# Reading the interface between a minibinder and an NYN domain-containing protein

The surface this binder covers on its target, an NYN domain-containing protein, is mostly helical. It has a hydrophobic patch in the middle, a cluster of acidic residues to one side, and lysines on the neighbouring strands. All structures and changes in binding described here come from computation, and none has been measured.

Target sequence: MFYRDERLALFIDGSNLYAAAKSLGFDIDYKLLRQEFMRRGKLLRAFYYTALLENDDYSPIRPLVDWLHYNGFTMVTKPAKEFTDSQGRRKVKGNMDIELTVDAMEIASHVDHIVLFSGDGDFRPLVEALQRKGVRVSVCSTIRSQPPMIADELRRQADNFIELDELREVVGRPPREDRPSRATSEEELADEG

Starting binder, 63 residues: MSDDERRDRALRRAFIERYRAYLARLFDPDNLSPESRVIYDVALEVAQRKLDSGSFREYARRR

Co-folded model of the target and the binder:
């Protein structure tokens, strides 16, 4: 439940939310996402957390990061590390959960409600700590993917659970059944609004 | 111990050292206000859960 006059902040775990939307078969229009939460309360800040490859000018996430930076999001980034697994596949290693945790705890006295866009159960201690400071915490993820993206302990801890699939009609880009999801960041930036 | 186990232990140490270094830039752990102590402890608890669950490697796996 949202109150129109509450001070609201969004904390977006970028890779987790991306994976949740992809598991549901849609891409998020972040302009619409920001607009929807501006409608629900006094949106003070929208933070987006992601790791970036330092020397990859062709990274599909970089155009999205640039767009978000100019369109009302506070971008929090750090260099990602790339490694090759035992099967020769390129993997990216980066984790922003501690940075998100510190930022959320520091803003807690300035907001009434935090929406955490992540299903990662490792955030349960953060949610509990915010609640102890008198902040309402909603968690946005999905139980409708296979397997579910939302950790049971996180959902039980939160004051509200927001099913991402139910936001599709409000914040989703139109579905493109003839368009594979191989270039999601490029598609999102091409719809710069 | 196997090479995989040795590599995993090295990754765990690197993860913890990185986040201790990050926290040390923001907080003096020997001189924390009560408010900063709560933040510091919560951040370390989140980091410890990521080590225990193995989710610090999560970006290398797809669901």
């Amino acid at each position: 439940m949202f109150y129109r006059d509450e001070r609201l902040a969004l904390f977006i775990d970028g890779s987790n939310l991306y994976a949740a939307a992809k598991s549901l078969g849609f891409d998020i229009d972040y302009k619409l996402l920001r607009q929807e939460f501006m409608r629900r309360g006094k949106l003070l800040r929208a933070f987006y957390y992601t790791a970036l490859l330092e020397n990859d000018d062709y990274s599909p996430i970089r155009p999205l990061v640039d767009w978000l930076h100019y369109n009302g999001f506070t971008m929090v980034t750090k260099p990602a590390k790339e490694f090759t697994d035992s099967q020769g596949r390129r993997k990216v290693k980066g984790n922003m959960d501690i940075e998100l945790t510190v930022d959320a705890m520091e803003i807690a006295s300035h907001v009434d409600h935090i929406v955490l866009f992540s299903g990662d159960g490792d955030f349960r201690p953060l949610v509990e700590a915010l609640q102890r400071k008198g902040v309402r915490v909603s968690v946005c993820s999905t139980i409708r993917s296979q397997p579910p993206m939302i950790a049971d302990e996180l959902r039980r801890q939160a004051d509200n659970f927001i099913e991402l699939d139910e936001l599709r009609e409000v914040v989703g880009r139109p579905p493109r059944e003839d368009r594979p999801s191989r270039a999601t960041s490029e598609e999102e930036l091409a719809d710069e609004g | 111990m196997s090479d995989d186990e040795r590599r995993d232990r090295a990754l765990r140490r690197a993860f913890i050292e990185r986040y201790r270094a990050y926290l040390a830039r923001l907080f003096d752990p020997d001189n924390l206000s009560p408010e900063s102590r709560v933040i510091y402890d919560v951040a370390l608890e989140v980091a410890q859960r990521k080590l225990d669950s193995g989710s610090f490697r999560e970006y290398a796996r797809r669901r």

In the starting model, binder Y19 and Y22 on helix 1, F27 in a loop, and I39, V42 and V46 on helix 2 cover the patch formed by target I98, V102, M105, L126 and A129. Binder R49 and K50 supply salt bridges, while S53 and S55 hydrogen bond to target D122. Each mutant is compared with the parent sequence, meaning the best design up to that point.

## 1. V42A

If the binder takes on V42A, its engagement with the target is predicted to be severely impaired. V42 on helix 2 rests against target L126 and A129, whereas the alanine mutant has no reliable docked arrangement. Removing the valine's methyl groups probably leaves a gap in the hydrophobic interface.

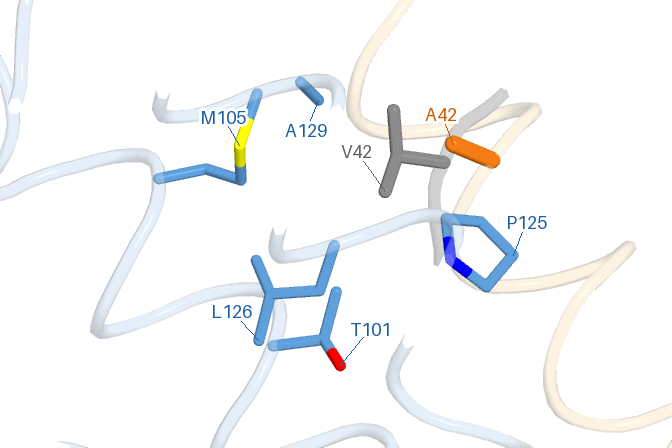
V42A overlaid on the parent's pose near target M105, L126 and A129, with the old side chain in gray, the new one in orange and target residues in blue. Dashes in these pictures mark polar contacts in a single prediction; a bond that most other predictions lack is treated as absent in the text.

## 2. F27E

The binder is changed by F27E, with essentially no net effect on predicted binding. The loop phenylalanine lies against target V102, while glutamate finds no lasting partner. Elsewhere, binder Y19 trades its hydrogen bond to target K78 for one to N95, and A43 replaces V46 against target I98. The aromatic contact seems dispensable, but the parent sequence stays as it is.

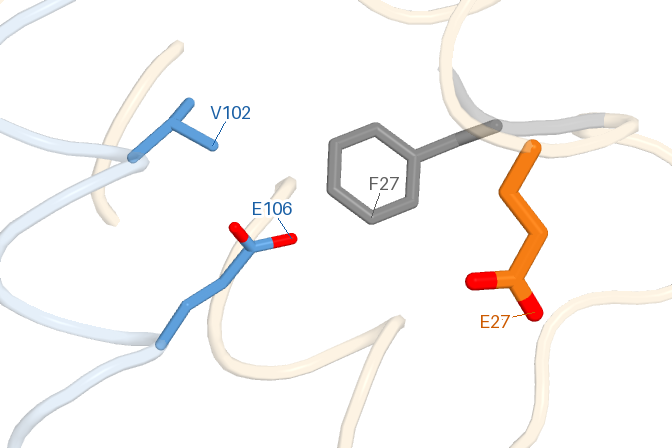
F27E with target V102 and E106.

## 3. A60V

The A60V mutant shows better predicted binding. A60, in the binder's C-terminal tail, only grazes target F83 and K91, and valine makes no persistent contact, so the contacts don't explain the gain. A β-branched side chain might restrict the tail's flexibility. A60V joins the parent sequence.

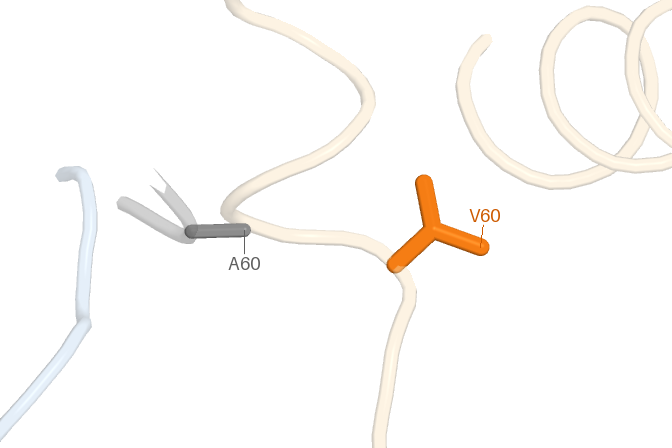
A60V with the old binder overlaid on the new pose, and no target residue close enough to draw.

## 4. I39F

Computed for I39F: much weaker binding to the target. I39 on helix 2 nestles against target V102, M105 and E106, and with phenylalanine there the binder cannot be placed with confidence. Both residues are hydrophobic, so the likely problem is shape: a broad, rigid ring may not fit where isoleucine does.

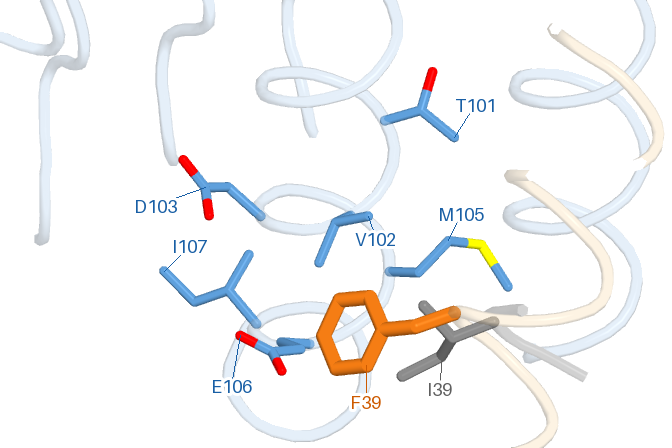
I39F overlaid on the parent's pose, with target V102, M105 and E106 among the residues drawn.

## 5. E58D

E58D, in helix 3 of the binder, favors binding to the target in the prediction. Neither glutamate nor the shorter aspartate holds a consistent target contact here. The binder repositions, and its Y19 loses the hydrogen bond to the backbone of target N95. None of this clearly accounts for the gain, but E58D is carried forward alongside A60V.

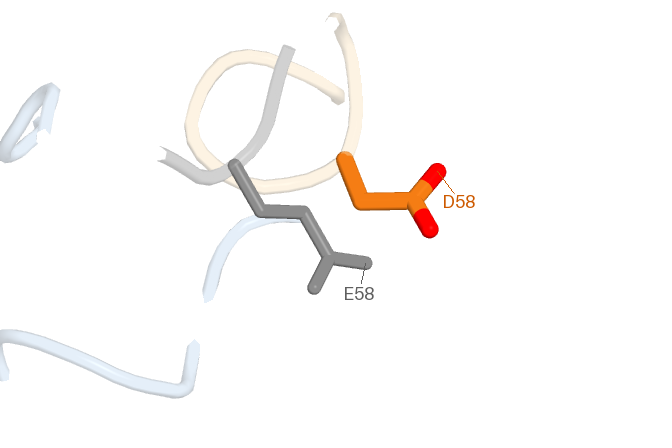
E58D with the old binder overlaid on the new pose, and no target residue near enough to show.

## 6. V46H

It seems from the modelling that the V46H mutant binds the target far less strongly than the parent sequence. V46 on helix 2 sits against target I98 and T101, and histidine leaves the complex without a dependable pose. Imidazole is bulkier and more polar than valine, so it probably crowds the site and is costly to bury.

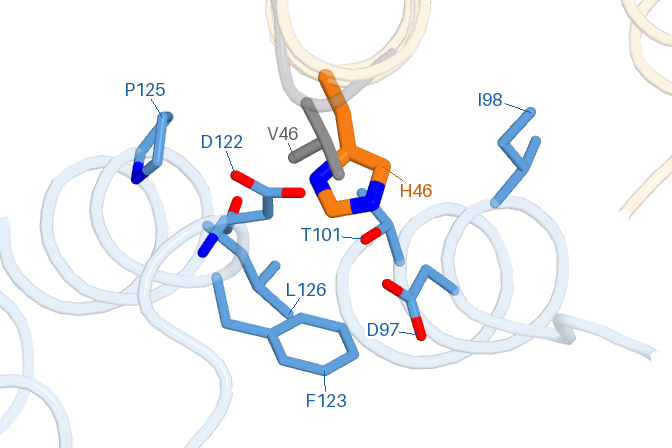
V46H among target residues including I98, T101, P125 and L126.

## 7. R62P

With R62P, the binder's predicted engagement with the target is impaired. The tail arginine leans on target K91, a contact that proline does not keep. The binder settles differently, bringing its D58 against target K93 but also its R18 near the like-charged target K81. The lost contact, that repulsion or proline's constrained backbone could each contribute.

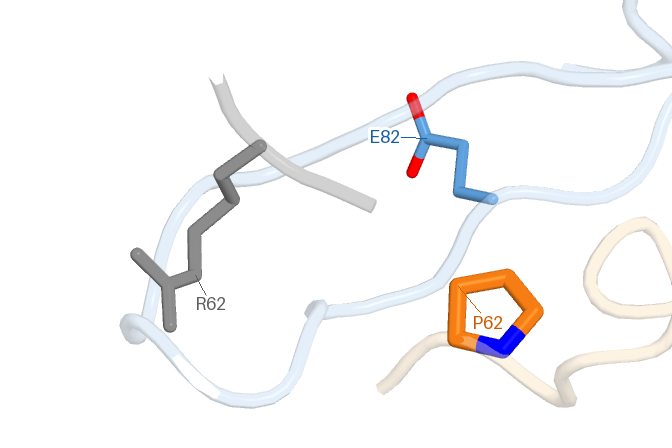
R62P near target E82, with the old binder overlaid on the new pose.

## 8. R63Y

The binder is changed by R63Y, and what follows is a large impairment of predicted binding. Neither side chain at this terminal position holds on to the target. The losses appear elsewhere: binder V46 leaves target I98, K50 no longer lies against D97, and S53 loses its hydrogen bond to D122. The effect looks indirect, as though changing the tail disturbs how helix 2 is seated.

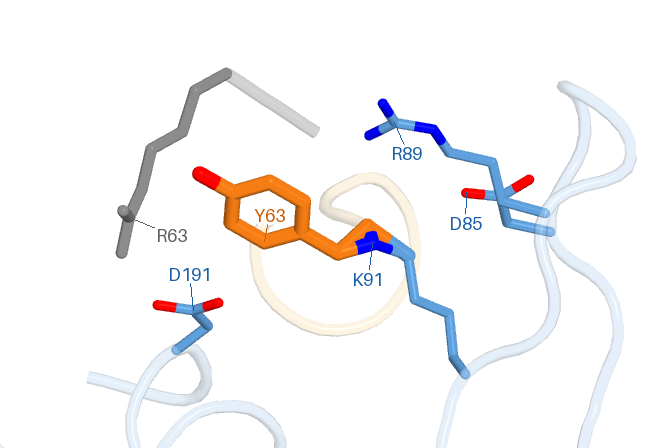
R63Y near target D85, R89 and K91, with the old binder overlaid on the new pose.

## 9. A14N

The A14N mutant shows much poorer predicted binding. Position 14 on helix 1 has no stable target contact with either residue, yet the binder moves and its V42 parts from target L126. Asparagine is a much weaker helix former than alanine, so a less stable helix 1 is a plausible cause.

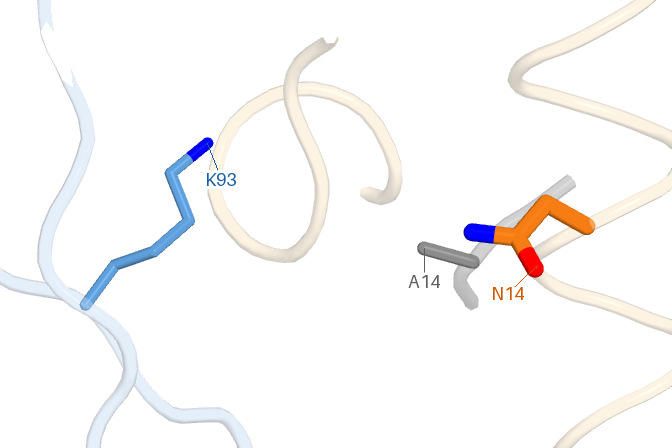
A14N with target K93.

## 10. R25Y

Computed for R25Y: far weaker binding to the target. The mutation replaces a flexible, charged side chain on helix 1 with an aromatic one. Neither engages the target consistently, and the contacts offer no explanation for the drop.

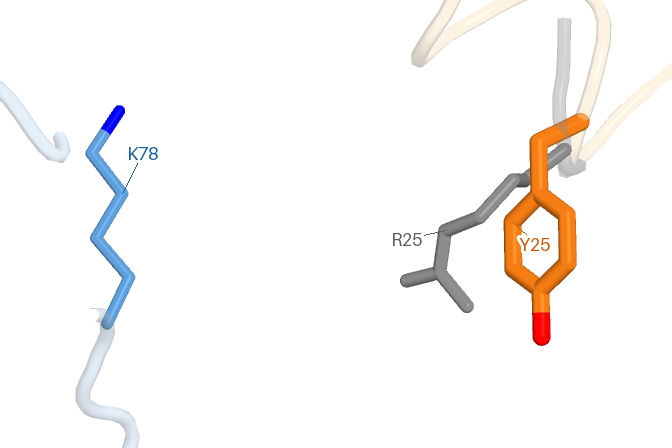
R25Y with target K78.

## 11. L11I

L11I, in helix 1, strongly disfavors binding in the prediction. Neither isomer keeps in touch with the target, and the only contact change is that binder Y19 regains its hydrogen bond to the backbone of target N95. Isoleucine branches closer to the backbone than leucine, which may strain the helix or the binder's own packing.

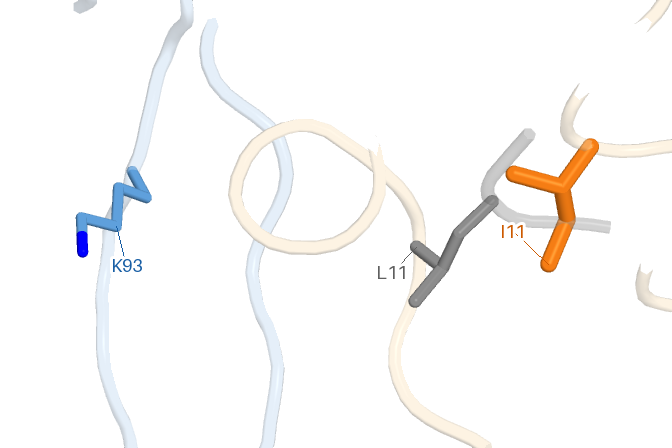
L11I with target K93.

## 12. V60N

The V60N mutant is expected to bind far less strongly than the parent sequence. V60 now brushes target F83 and K93, while asparagine has no lasting contact. As the binder shifts, its Y19 recovers the hydrogen bond to the target N95 backbone and its V42 leaves target L126. With valine ahead of both alanine and asparagine, this tail position may prefer a moderately sized nonpolar side chain.

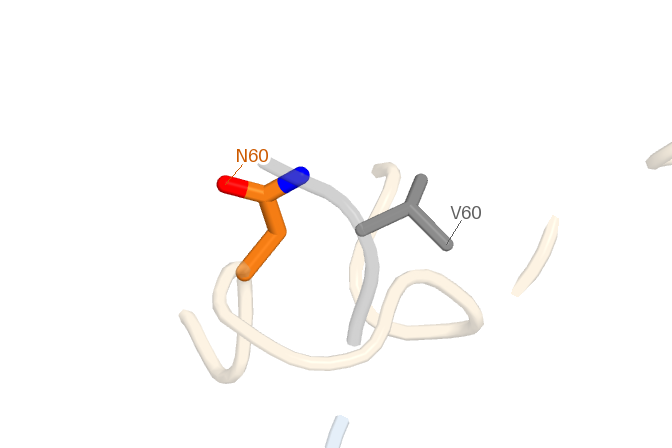
V60N with the old binder overlaid on the new pose, and no target residue within drawing range.

## 13. Y19V

If the binder takes on Y19V, its engagement with the target is predicted to be enhanced. In the parent sequence, this helix 1 tyrosine contacts target I98 but makes no steady hydrogen bond to the target, and valine keeps the hydrophobic contact with less bulk. The binder reseats, and its D58 forms a salt bridge with target K93. The smaller side chain may be what permits this fit.

Binder V42 again leaves target L126, so that loss alone is unlikely to explain A14N or V60N. Y19V joins E58D and A60V in the parent sequence.

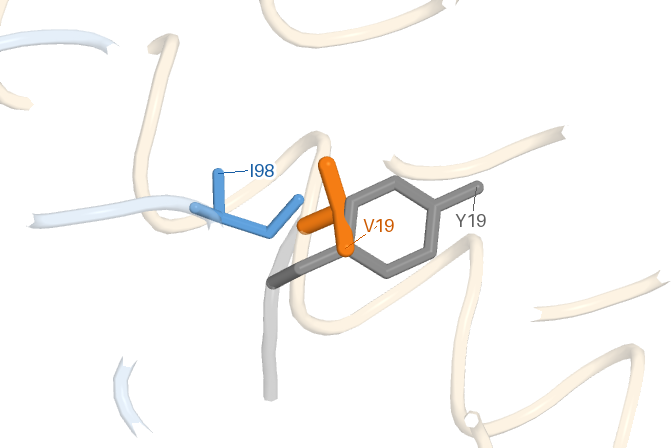
Y19V with target I98.

## 14. L26V

Changing the binder by L26V has little net effect on computed binding. L26 on helix 1 only skims target V102, and valine lightly touches both V102 and E106. Such marginal contact probably leaves room for either aliphatic residue. The parent sequence keeps leucine.

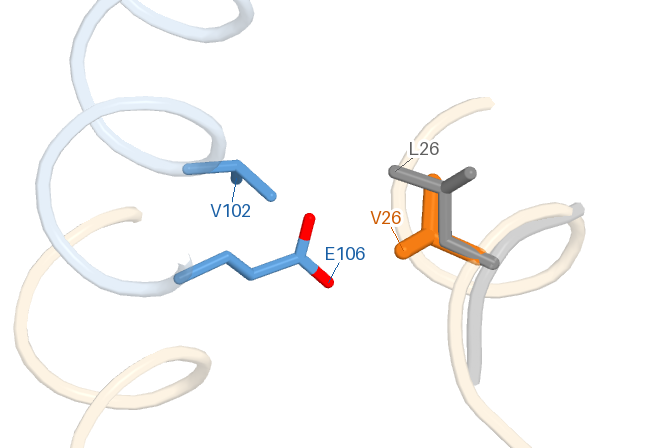
L26V with target V102 and E106.

## 15. R61I

The R61I mutant shows roughly unchanged predicted binding. Arginine and isoleucine at this tail position both lie against target K81. That suggests a contact made through the hydrocarbon parts of the side chains, with little need for the charge. The mutation is not carried forward.

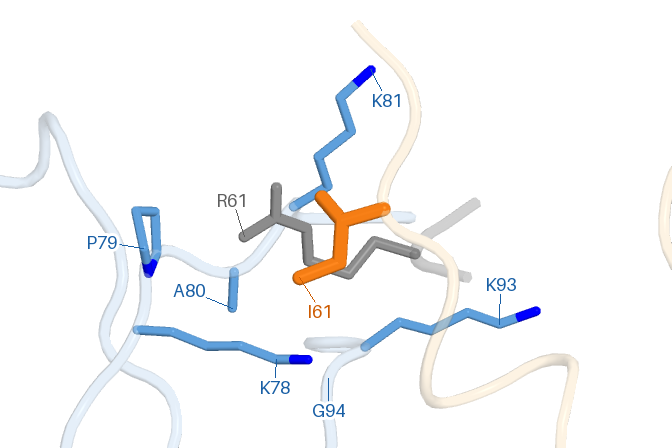
R61I among target residues including K78, K81 and K93.

## 16. R63H

Computed for R63H: weaker binding to the target. Histidine makes a glancing contact with target K93, where arginine had no steady partner. However, binder S53 and S55 lose their hydrogen bonds to target D122, and the salt bridge from binder D58 to target K93 breaks. Both ring-bearing replacements at position 63 cost contacts elsewhere, so arginine may help indirectly through its charge or flexibility.

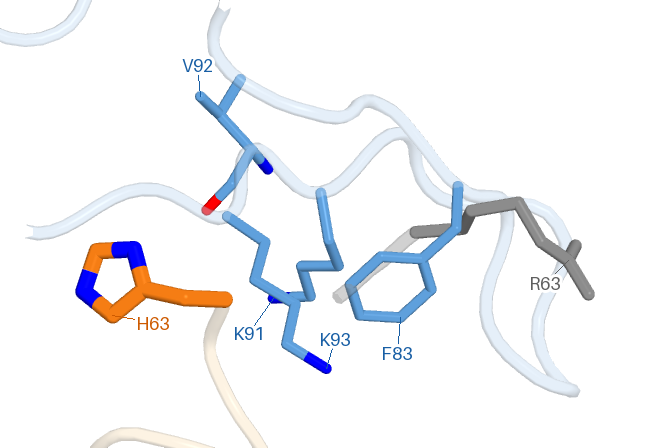
R63H near target F83, K91 and K93, with the old binder overlaid on the new pose.

## What the predictions favor against this target

The best design is Y19V/E58D/A60V. It is predicted to bind far better than the starting binder, and its interface is modelled with confidence.

Final sequence: MSDDERRDRALRRAFIERVRAYLARLFDPDNLSPESRVIYDVALEVAQRKLDSGSFRDYVRRR

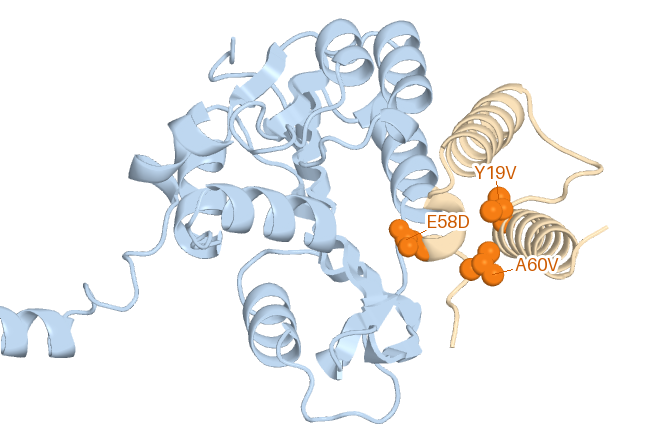
The final complex, with the target in pale blue, the binder in pale orange and the side chains that differ from the start as orange spheres.

The predictions favor branched aliphatic residues along helix 2: binder I39 against target V102, M105 and E106, V42 against M105 and A129, and V46 against I98 and T101. On helix 1, valine is preferred to tyrosine at position 19, where it joins Y22 in covering target I98. Binder positions 26, 27 and 61 tolerate the substitutions tried.

The target's acidic cluster is met by basic and hydroxyl side chains. Binder K50 pairs with target D97, D120 and D122, R49 pairs with E153, and S53 and S55 hydrogen bond to D122. These binder residues were never mutated, so their importance is inferred from the models alone. Toward the C-terminus, the predictions favor aspartate at 58, which pairs with target K93 in the final model, valine at 60 and arginines at 62 and 63.

They disfavor shrinking V42 to alanine, putting rings at 39, 46 or 63, proline at 62 and asparagine at 60. Caution also applies to binder L11, A14 and R25, where the mutations tried carry large predicted penalties even though none of these residues makes steady contact with the target.